Single swaps in a minibinder against a NifU N-terminal domain

An isoleucine, set between a valine and a glutamate on a short helix, lends a branched hydrocarbon side chain to an otherwise rather charged stretch of the target. That target is a NifU N-terminal domain-containing protein of the NIF system for FeS cluster assembly, from Candidatus Paceibacterota. All structures and outcomes here come from computational prediction, and none is measured in a laboratory.

Target sequence: MDDLYHEELLEAARNPHNKGQLPDADLSSPPATNSCGDSCHIFLKLSDDKRSISTLSWEGTGCVISTASLSLLSDHIRGKKVIEVLAWDEQTLLGWLGIESFSTARKKCLLLGLNTVQKLLAKT

Starting binder, 67 residues: SPAQDFIDQVRTVLRALPKRPPSEGRKREHRRRLNRLIRITRRLGRPSKRELDALYDELEALARQIF

In silico complex, binder last:
């Protein structure tokens, strides 16, 4: 881990964006958990042609990393094509944070939100 | 343009293809199919809405197979 806290990580965790339920969501996940004890519930609104994501909203509890990951995911996903989001991976998320790598345990925290979104999109 | 937007999406999937292992017949096949979609789109020039929908359907099906 970097010797310096990444300000983008801390800010996203302190002031998480797009947290909340979305009553008119086109897709919503069941609550998802990981072995670290993080949980999330994802709500998606799609574009009219259903090929892009209009909005991601989320609820959940978890560590700084999972909270920051969900916050950044909700910002970066806006307007993105479903196909593009299906191709996102750990390196995509690390790039948003400016981090080269995480430990195996922290990868689970990082990926909970993305994996949940990708499972939800794959069903459509 | 809509055709170029589609080609850009195919290129996004191409850049994200898994590397080794498992080697390589499968990755070459996926790459060949993705490149074929680019070639079809360029040959059409200005694909109709129906043609674009079919191309997106095929790209989506392939992406779900790859990822």
């Amino acid at each position: 881990m970097d010797d310096l806290y990444h300000e983008e990580l801390l800010e996203a965790a302190r002031n998480p964006h797009n947290k909340g339920q979305l009553p008119d969501a086109d897709l919503s996940s069941p609550p998802a958990t990981n072995s670290c004890g993080d949980s999330c519930h994802i709500f998606l609104k799609l574009s009219d042609d259903k090929r892009s994501i209009s909005t991601l909203s989320w609820e959940g509890t978890g560590c700084v990393i999972s909270t920051a990951s969900l916050s950044l995911l909700s910002d970066h996903i806006r307007g993105k094509k479903v196909i593009e989001v299906l191709a996102w991976d750990e390196q995509t998320l690390l790039g948003w944070l400016g981090i080269e790598s995480f430990s195996t345990a922290r990868k689970k925290c990082l990926l909970l939100g993305l994996n949940t979104v990708q499972k939800l999109l794959a069903k459509t | 343009s809509p055709a170029q937007d589609f080609i850009d999406q195919v290129r996004t999937v191409l850049r994200a293809l898994p590397k080794r292992p498992p080697s390589e017949g499968r990755k070459r096949e996926h790459r060949r199919r993705l490149n074929r979609l680019i070639r079809i789109t360029r040959r059409l020039g200005r694909p109709s809405k129906r043609e674009l929908d079919a191309l997106y359907d095929e790209l989506e099906a392939l992406a779900r197979q790859i990822f």

Each design makes one swap in the parent sequence, meaning the best binder so far, and is compared with it. The starting binder is the first parent, and the model cannot place it on the target with confidence.

The first design changes phenylalanine 67 to isoleucine at the binder's C-terminus, where no contacts can yet be assigned. Against the target, the variant is predicted to perform worse than the parent sequence, and it is dropped. Its placement is also uncertain, so contacts cannot explain the cost of trading an aromatic ring for a smaller, branched side chain.

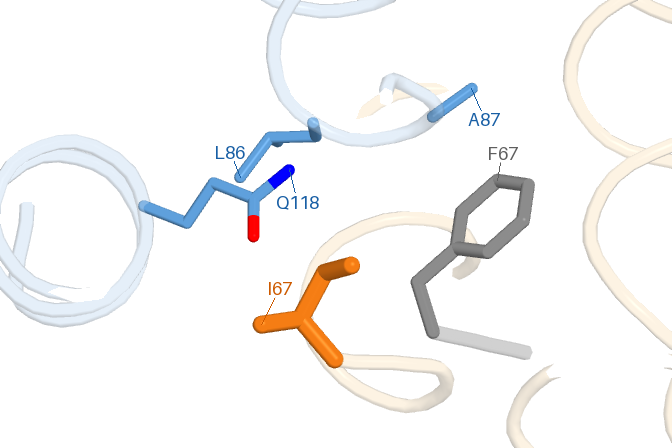
Phenylalanine 67 to isoleucine with target Leu86, Ala87 and Gln118, showing the old side chain in gray, the new one in orange and target residues in blue. Only one of the repeated predictions is pictured each time, with dashes for its possible hydrogen bonds; a bond that most other predictions lack is treated as absent in the text.

Valine 13 to alanine shortens a side chain in the binder's first helix, again with no known contacts. The computed fit is likely poorer than the parent's, and valine stays. No reliable binding mode emerges, so the loss of hydrophobic bulk is only a possible cause.

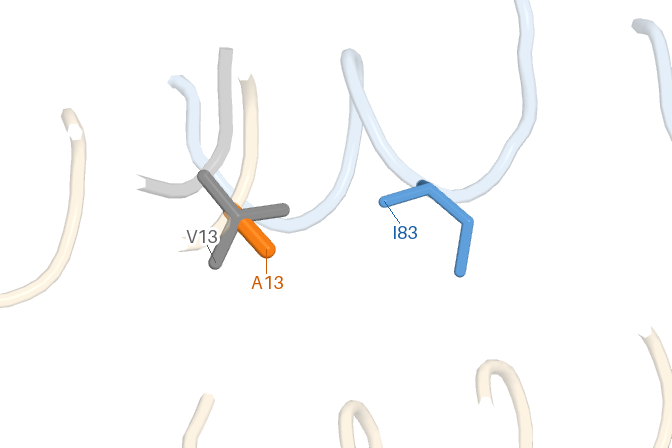
Valine 13 to alanine, with target Ile83.

Threonine 12 to isoleucine alters the neighboring position, which likewise has no assignable partner. The model suggests that this swap raises affinity, and the design becomes the parent sequence. The binder now takes a defined position, with its Ile12 against target Glu84. Replacing a hydroxyl with hydrocarbon probably gives a better surface for the aliphatic stem of that glutamate.

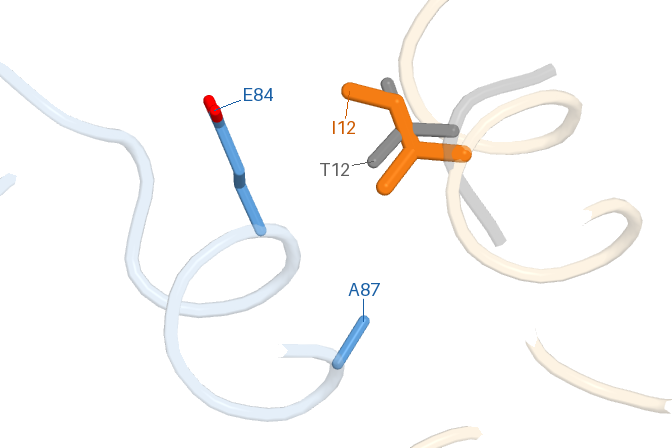
Threonine 12 to isoleucine, with target Glu84 and Ala87.

Glutamine 9 to tryptophan replaces a first-helix residue that rests against target Lys81. The variant is predicted to perform far worse than the parent and is discarded. The model no longer settles on a placement, perhaps because the large indole fits poorly where a slim, polar side chain lay.

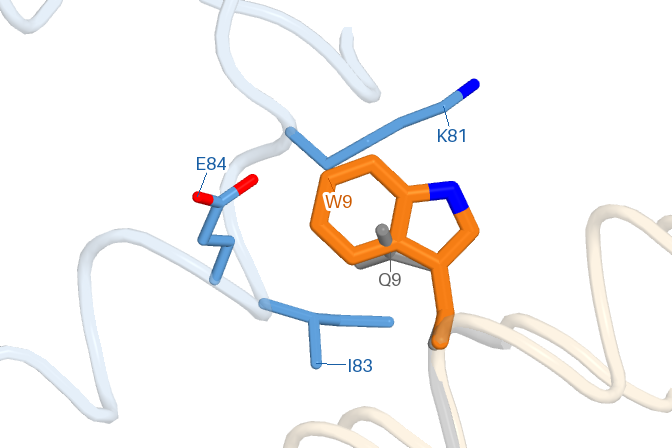
Glutamine 9 to tryptophan, laid onto the earlier design's pose, with target Lys81, Ile83 and Glu84.

Glutamine 9 to arginine changes the same contact with target Lys81. The modelled interaction is likely much weaker, so glutamine remains. Again the binder has no dependable position. A longer, positive side chain beside a lysine is a plausible liability, although tryptophan fares badly here without any charge.

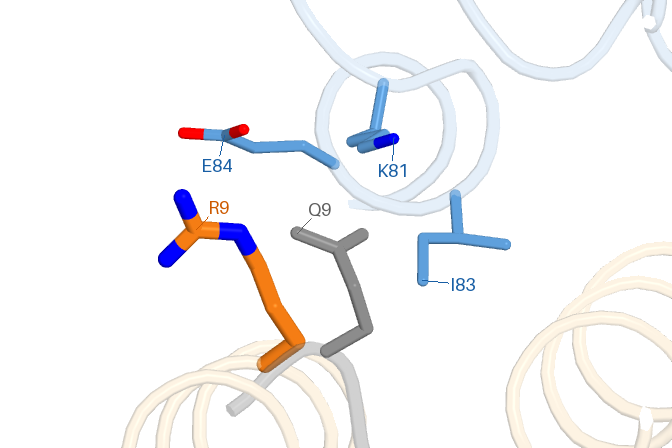
Glutamine 9 to arginine, with target Lys81, Ile83 and Glu84.

Glutamate 60 to proline falls in the binder's third helix, where the glutamate forms a salt bridge with target Arg51 and leans on Ile83. Predicted affinity drops sharply, and the swap is rejected. The complex loses its defined arrangement. Proline has no backbone amide hydrogen to donate, so it probably distorts this helix at the interface.

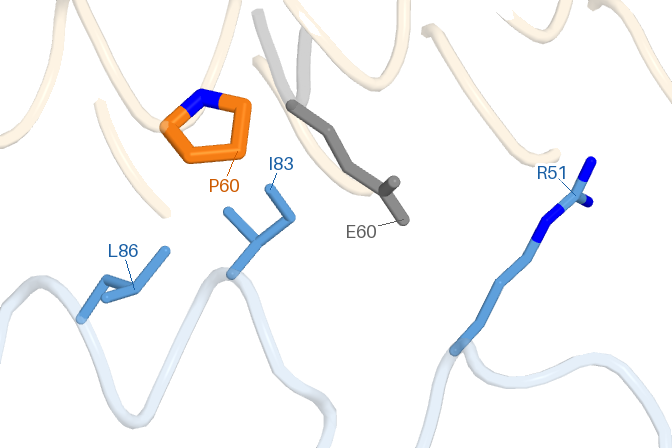
Glutamate 60 to proline, with target Arg51, Ile83 and Leu86.

Proline 22 to methionine affects a binder loop residue with no consistent contact with the target. The variant is expected to outperform the parent sequence and takes its place. Met22 finds no steady partner either. Elsewhere, binder Glu60 leaves target Ile83, and binder Arg64 loses both its hydrogen bond to the target's Leu121 backbone and its contact with Ala122. These changes do not explain the gain.

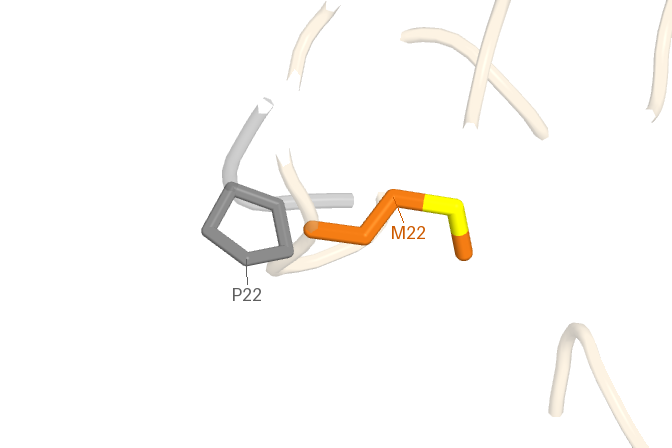
Proline 22 to methionine, with the old binder laid onto the new pose and no target residue near enough to draw.

Arginine 11 to glutamate reverses a charge in the first helix, at a position that does not regularly touch the target. The computed fit is likely about equal to the parent's, and the swap is not kept. Glu11 also stays clear of the target, which may be why the charge matters little.

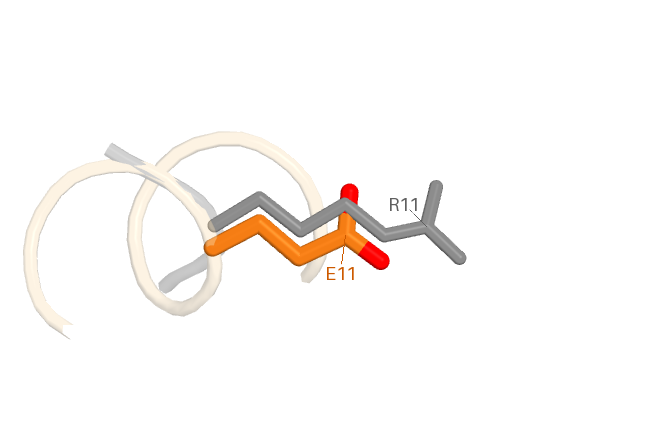
Arginine 11 to glutamate, with no target residue near enough to draw.

Glutamate 60 to phenylalanine replaces a residue whose remaining contact is the salt bridge to target Arg51. The model suggests much higher affinity, and this design becomes the parent. Phe60 lies against target Arg51, Val82 and Ile83, while binder Gln9, Ile12 and Val13 all gain contact with Ile83. Binder Asp57 also loses a salt bridge to Arg51. The ring probably covers a hydrophobic patch that a carboxylate suits poorly, and closer packing around Ile83 appears to outweigh both lost ion pairs.

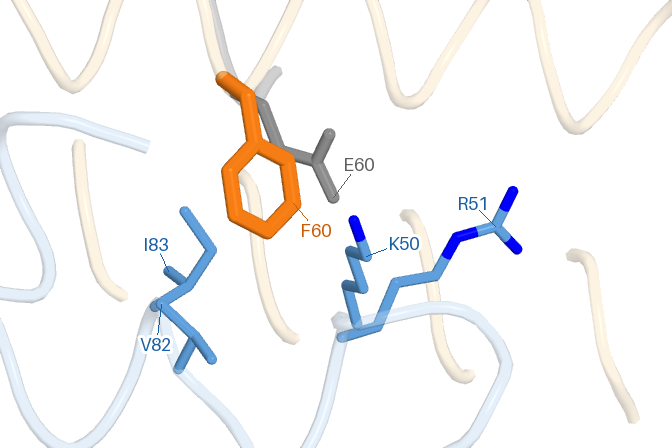
Glutamate 60 to phenylalanine, with target Lys50, Arg51, Val82 and Ile83.

Alanine 63 to phenylalanine enlarges a third-helix residue that only grazes target Ile83 and Leu86. The variant is predicted to perform far worse, and alanine is retained. No trustworthy placement survives. The gap probably has room for a methyl group but not a ring, which would push the two surfaces apart.

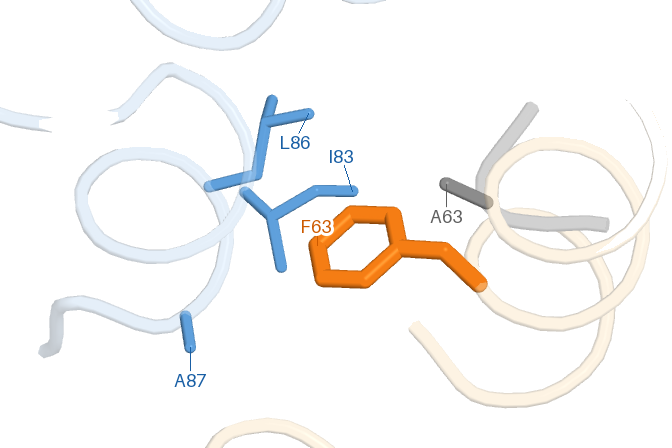
Alanine 63 to phenylalanine, with target Ile83, Leu86 and Ala87.

Glutamine 9 to glutamate alters a residue that now touches both Lys81 and Ile83 of the target. The modelled interaction is likely as strong as before, and the parent sequence stands. Glu9 keeps both contacts, presumably because it has nearly the shape of glutamine and a polar tip. Its negative charge brings no evident benefit beside the lysine.

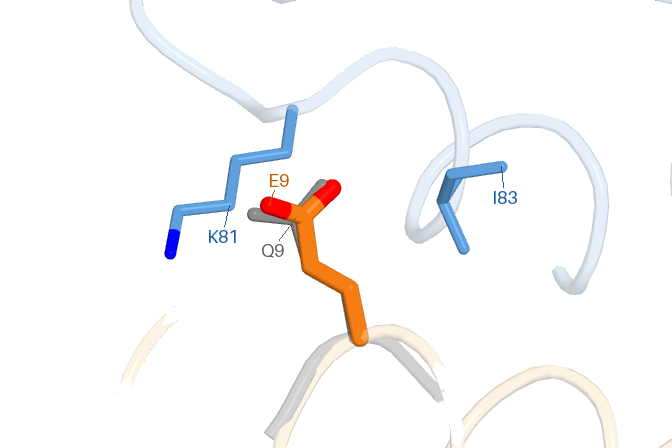
Glutamine 9 to glutamate, with target Lys81 and Ile83.

Glutamine 9 to methionine puts a nonpolar chain in place of the amide that meets target Lys81 and Ile83. The model suggests far lower affinity, and the design is set aside. Met9 keeps both partners and adds Glu84, so the contacts alone do not account for the loss. A polar tip may matter in these charged surroundings.

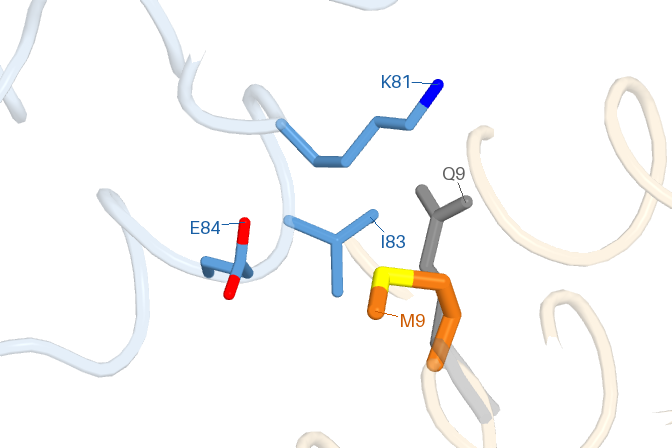
Glutamine 9 to methionine, with target Lys81, Ile83 and Glu84.

Phenylalanine 67 to tryptophan enlarges the binder's terminal ring, which now sits on target Leu86 and Ala87. The variant is predicted to perform on par with the parent, so phenylalanine stays. Trp67 keeps both contacts and adds a hydrogen bond to the Leu86 backbone, without apparent profit. Either ring seems able to cover this surface.

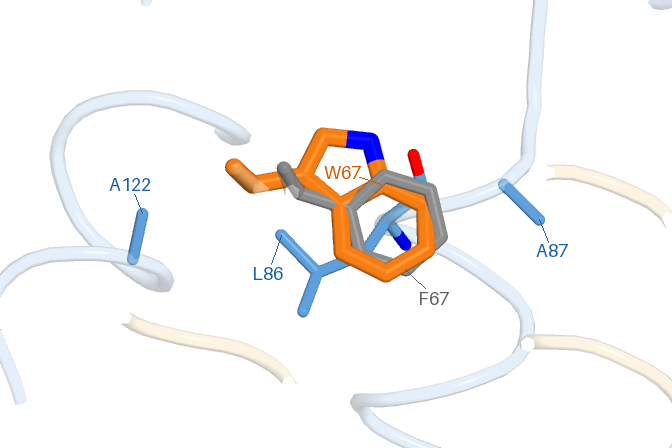
Phenylalanine 67 to tryptophan, with target Leu86, Ala87 and Ala122.

Glutamine 9 to phenylalanine brings a ring to the position beside target Lys81 and Ile83. The computed fit is likely far poorer, and the swap is discarded. The model cannot seat this binder reliably. Taken together, the variants suggest that position 9 needs both the modest length and the polar end shared by glutamine and glutamate.

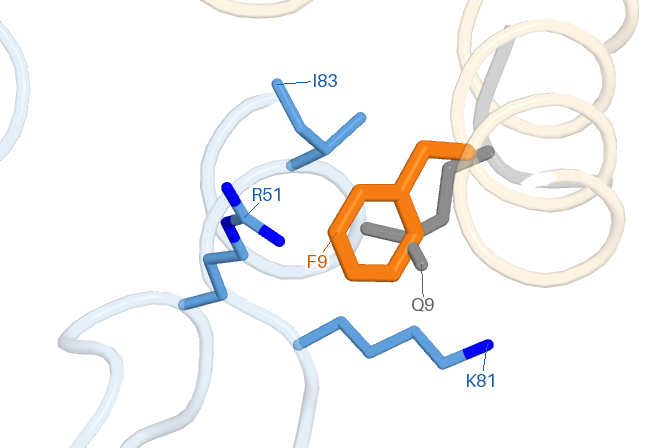
Glutamine 9 to phenylalanine, with target Arg51, Lys81 and Ile83.

Leucine 59 to threonine changes a third-helix residue that packs against target Ile83. Predicted affinity is lower than before, and leucine is kept. Thr59 only brushes Ile83, and binder Val13 loses its contact there as well. The shorter side chain probably leaves a gap in the hydrophobic cluster.

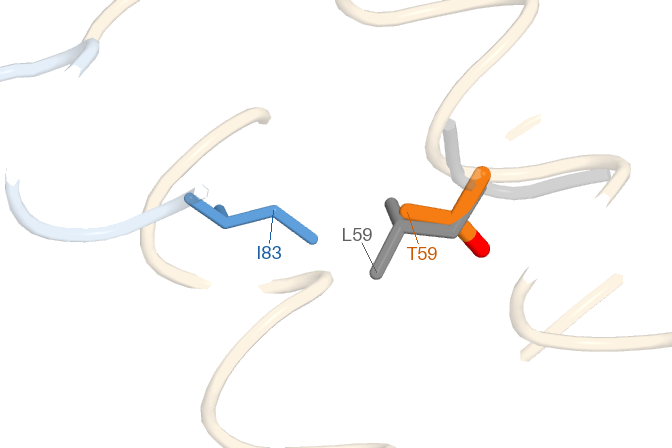
Leucine 59 to threonine, with target Ile83.

Lysine 19 to glycine removes a first-helix side chain that makes glancing contact with target Asp89. The variant is expected to perform about as well as the parent sequence and is not carried forward. Gly19 has no steady partner, which suggests that the lysine adds little despite the opposite charge nearby.

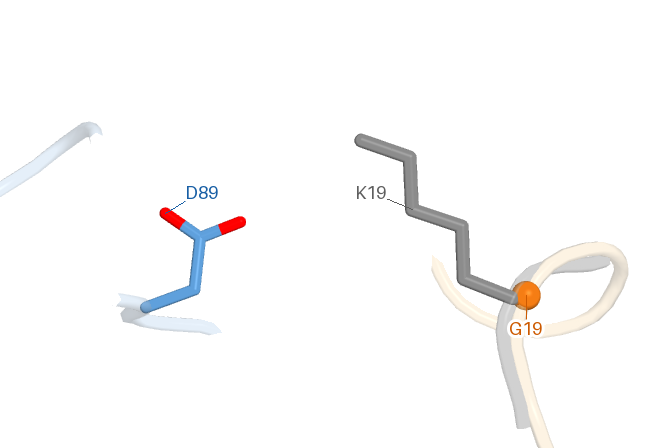
Lysine 19 to glycine, with target Asp89.

Leucine 59 to alanine trims the side chain resting on target Ile83 to a methyl group. The modelled interaction is likely weaker, so the parent is unchanged. Ala59 scarcely reaches Ile83, and binder Ile12 and Val13 both lose contact with it. A new hydrogen bond from binder Arg64 to the target's Ala122 backbone does not compensate. As with threonine, lost bulk is the likely cause.

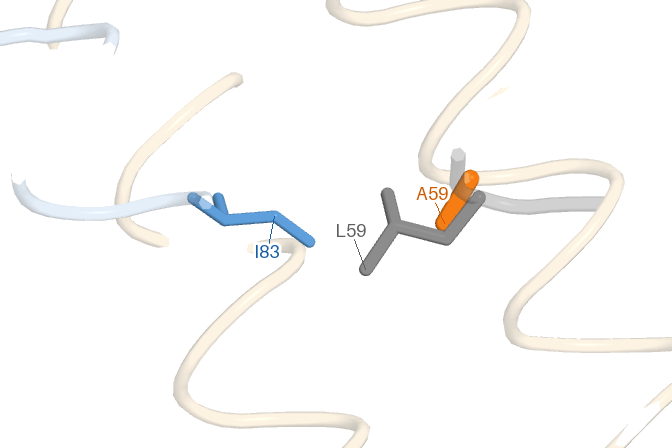
Leucine 59 to alanine, with target Ile83.

The best design overall combines threonine 12 to isoleucine, proline 22 to methionine and glutamate 60 to phenylalanine. It is predicted to bind far better than the starting binder, with a confidently modelled interface.

Its sequence: SPAQDFIDQVRIVLRALPKRPMSEGRKREHRRRLNRLIRITRRLGRPSKRELDALYDELFALARQIF

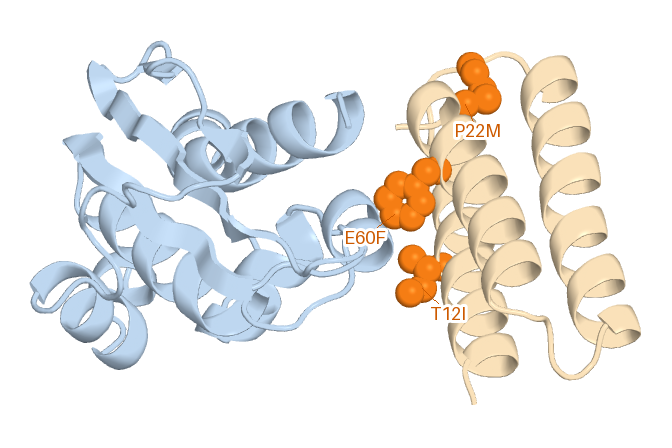
The whole final complex, with the target in pale blue, the binder in pale orange and side chains that differ from the start as orange spheres.

The predictions favor a binder that surrounds target Ile83 with hydrophobic side chains from its first and third helices. Binder Ile12, Val13, Leu59 and Phe60 do this, with Ile12 also meeting target Glu84 and Phe60 reaching Val82 and Arg51. At the edges, they favor glutamine or glutamate at position 9, beside target Lys81, and an aromatic ring at position 67, over Leu86 and Ala87. Binder Asp53 forms a salt bridge with target Arg51, Tyr56 lies against the same arginine, and Arg64 touches target Thr124 and hydrogen-bonds to its backbone, though no swap tests these residues. Met22 is favored for reasons the contacts leave open, and the swaps at 11 and 19 make little difference.

The predictions argue against aromatic rings, methionine or arginine at position 9, smaller side chains at 13 or 59, proline at 60, a bulky ring at 63 and isoleucine at 67. In the modelled complexes, snug nonpolar packing around target Ile83 appears to count for more than an extra salt bridge or hydrogen bond.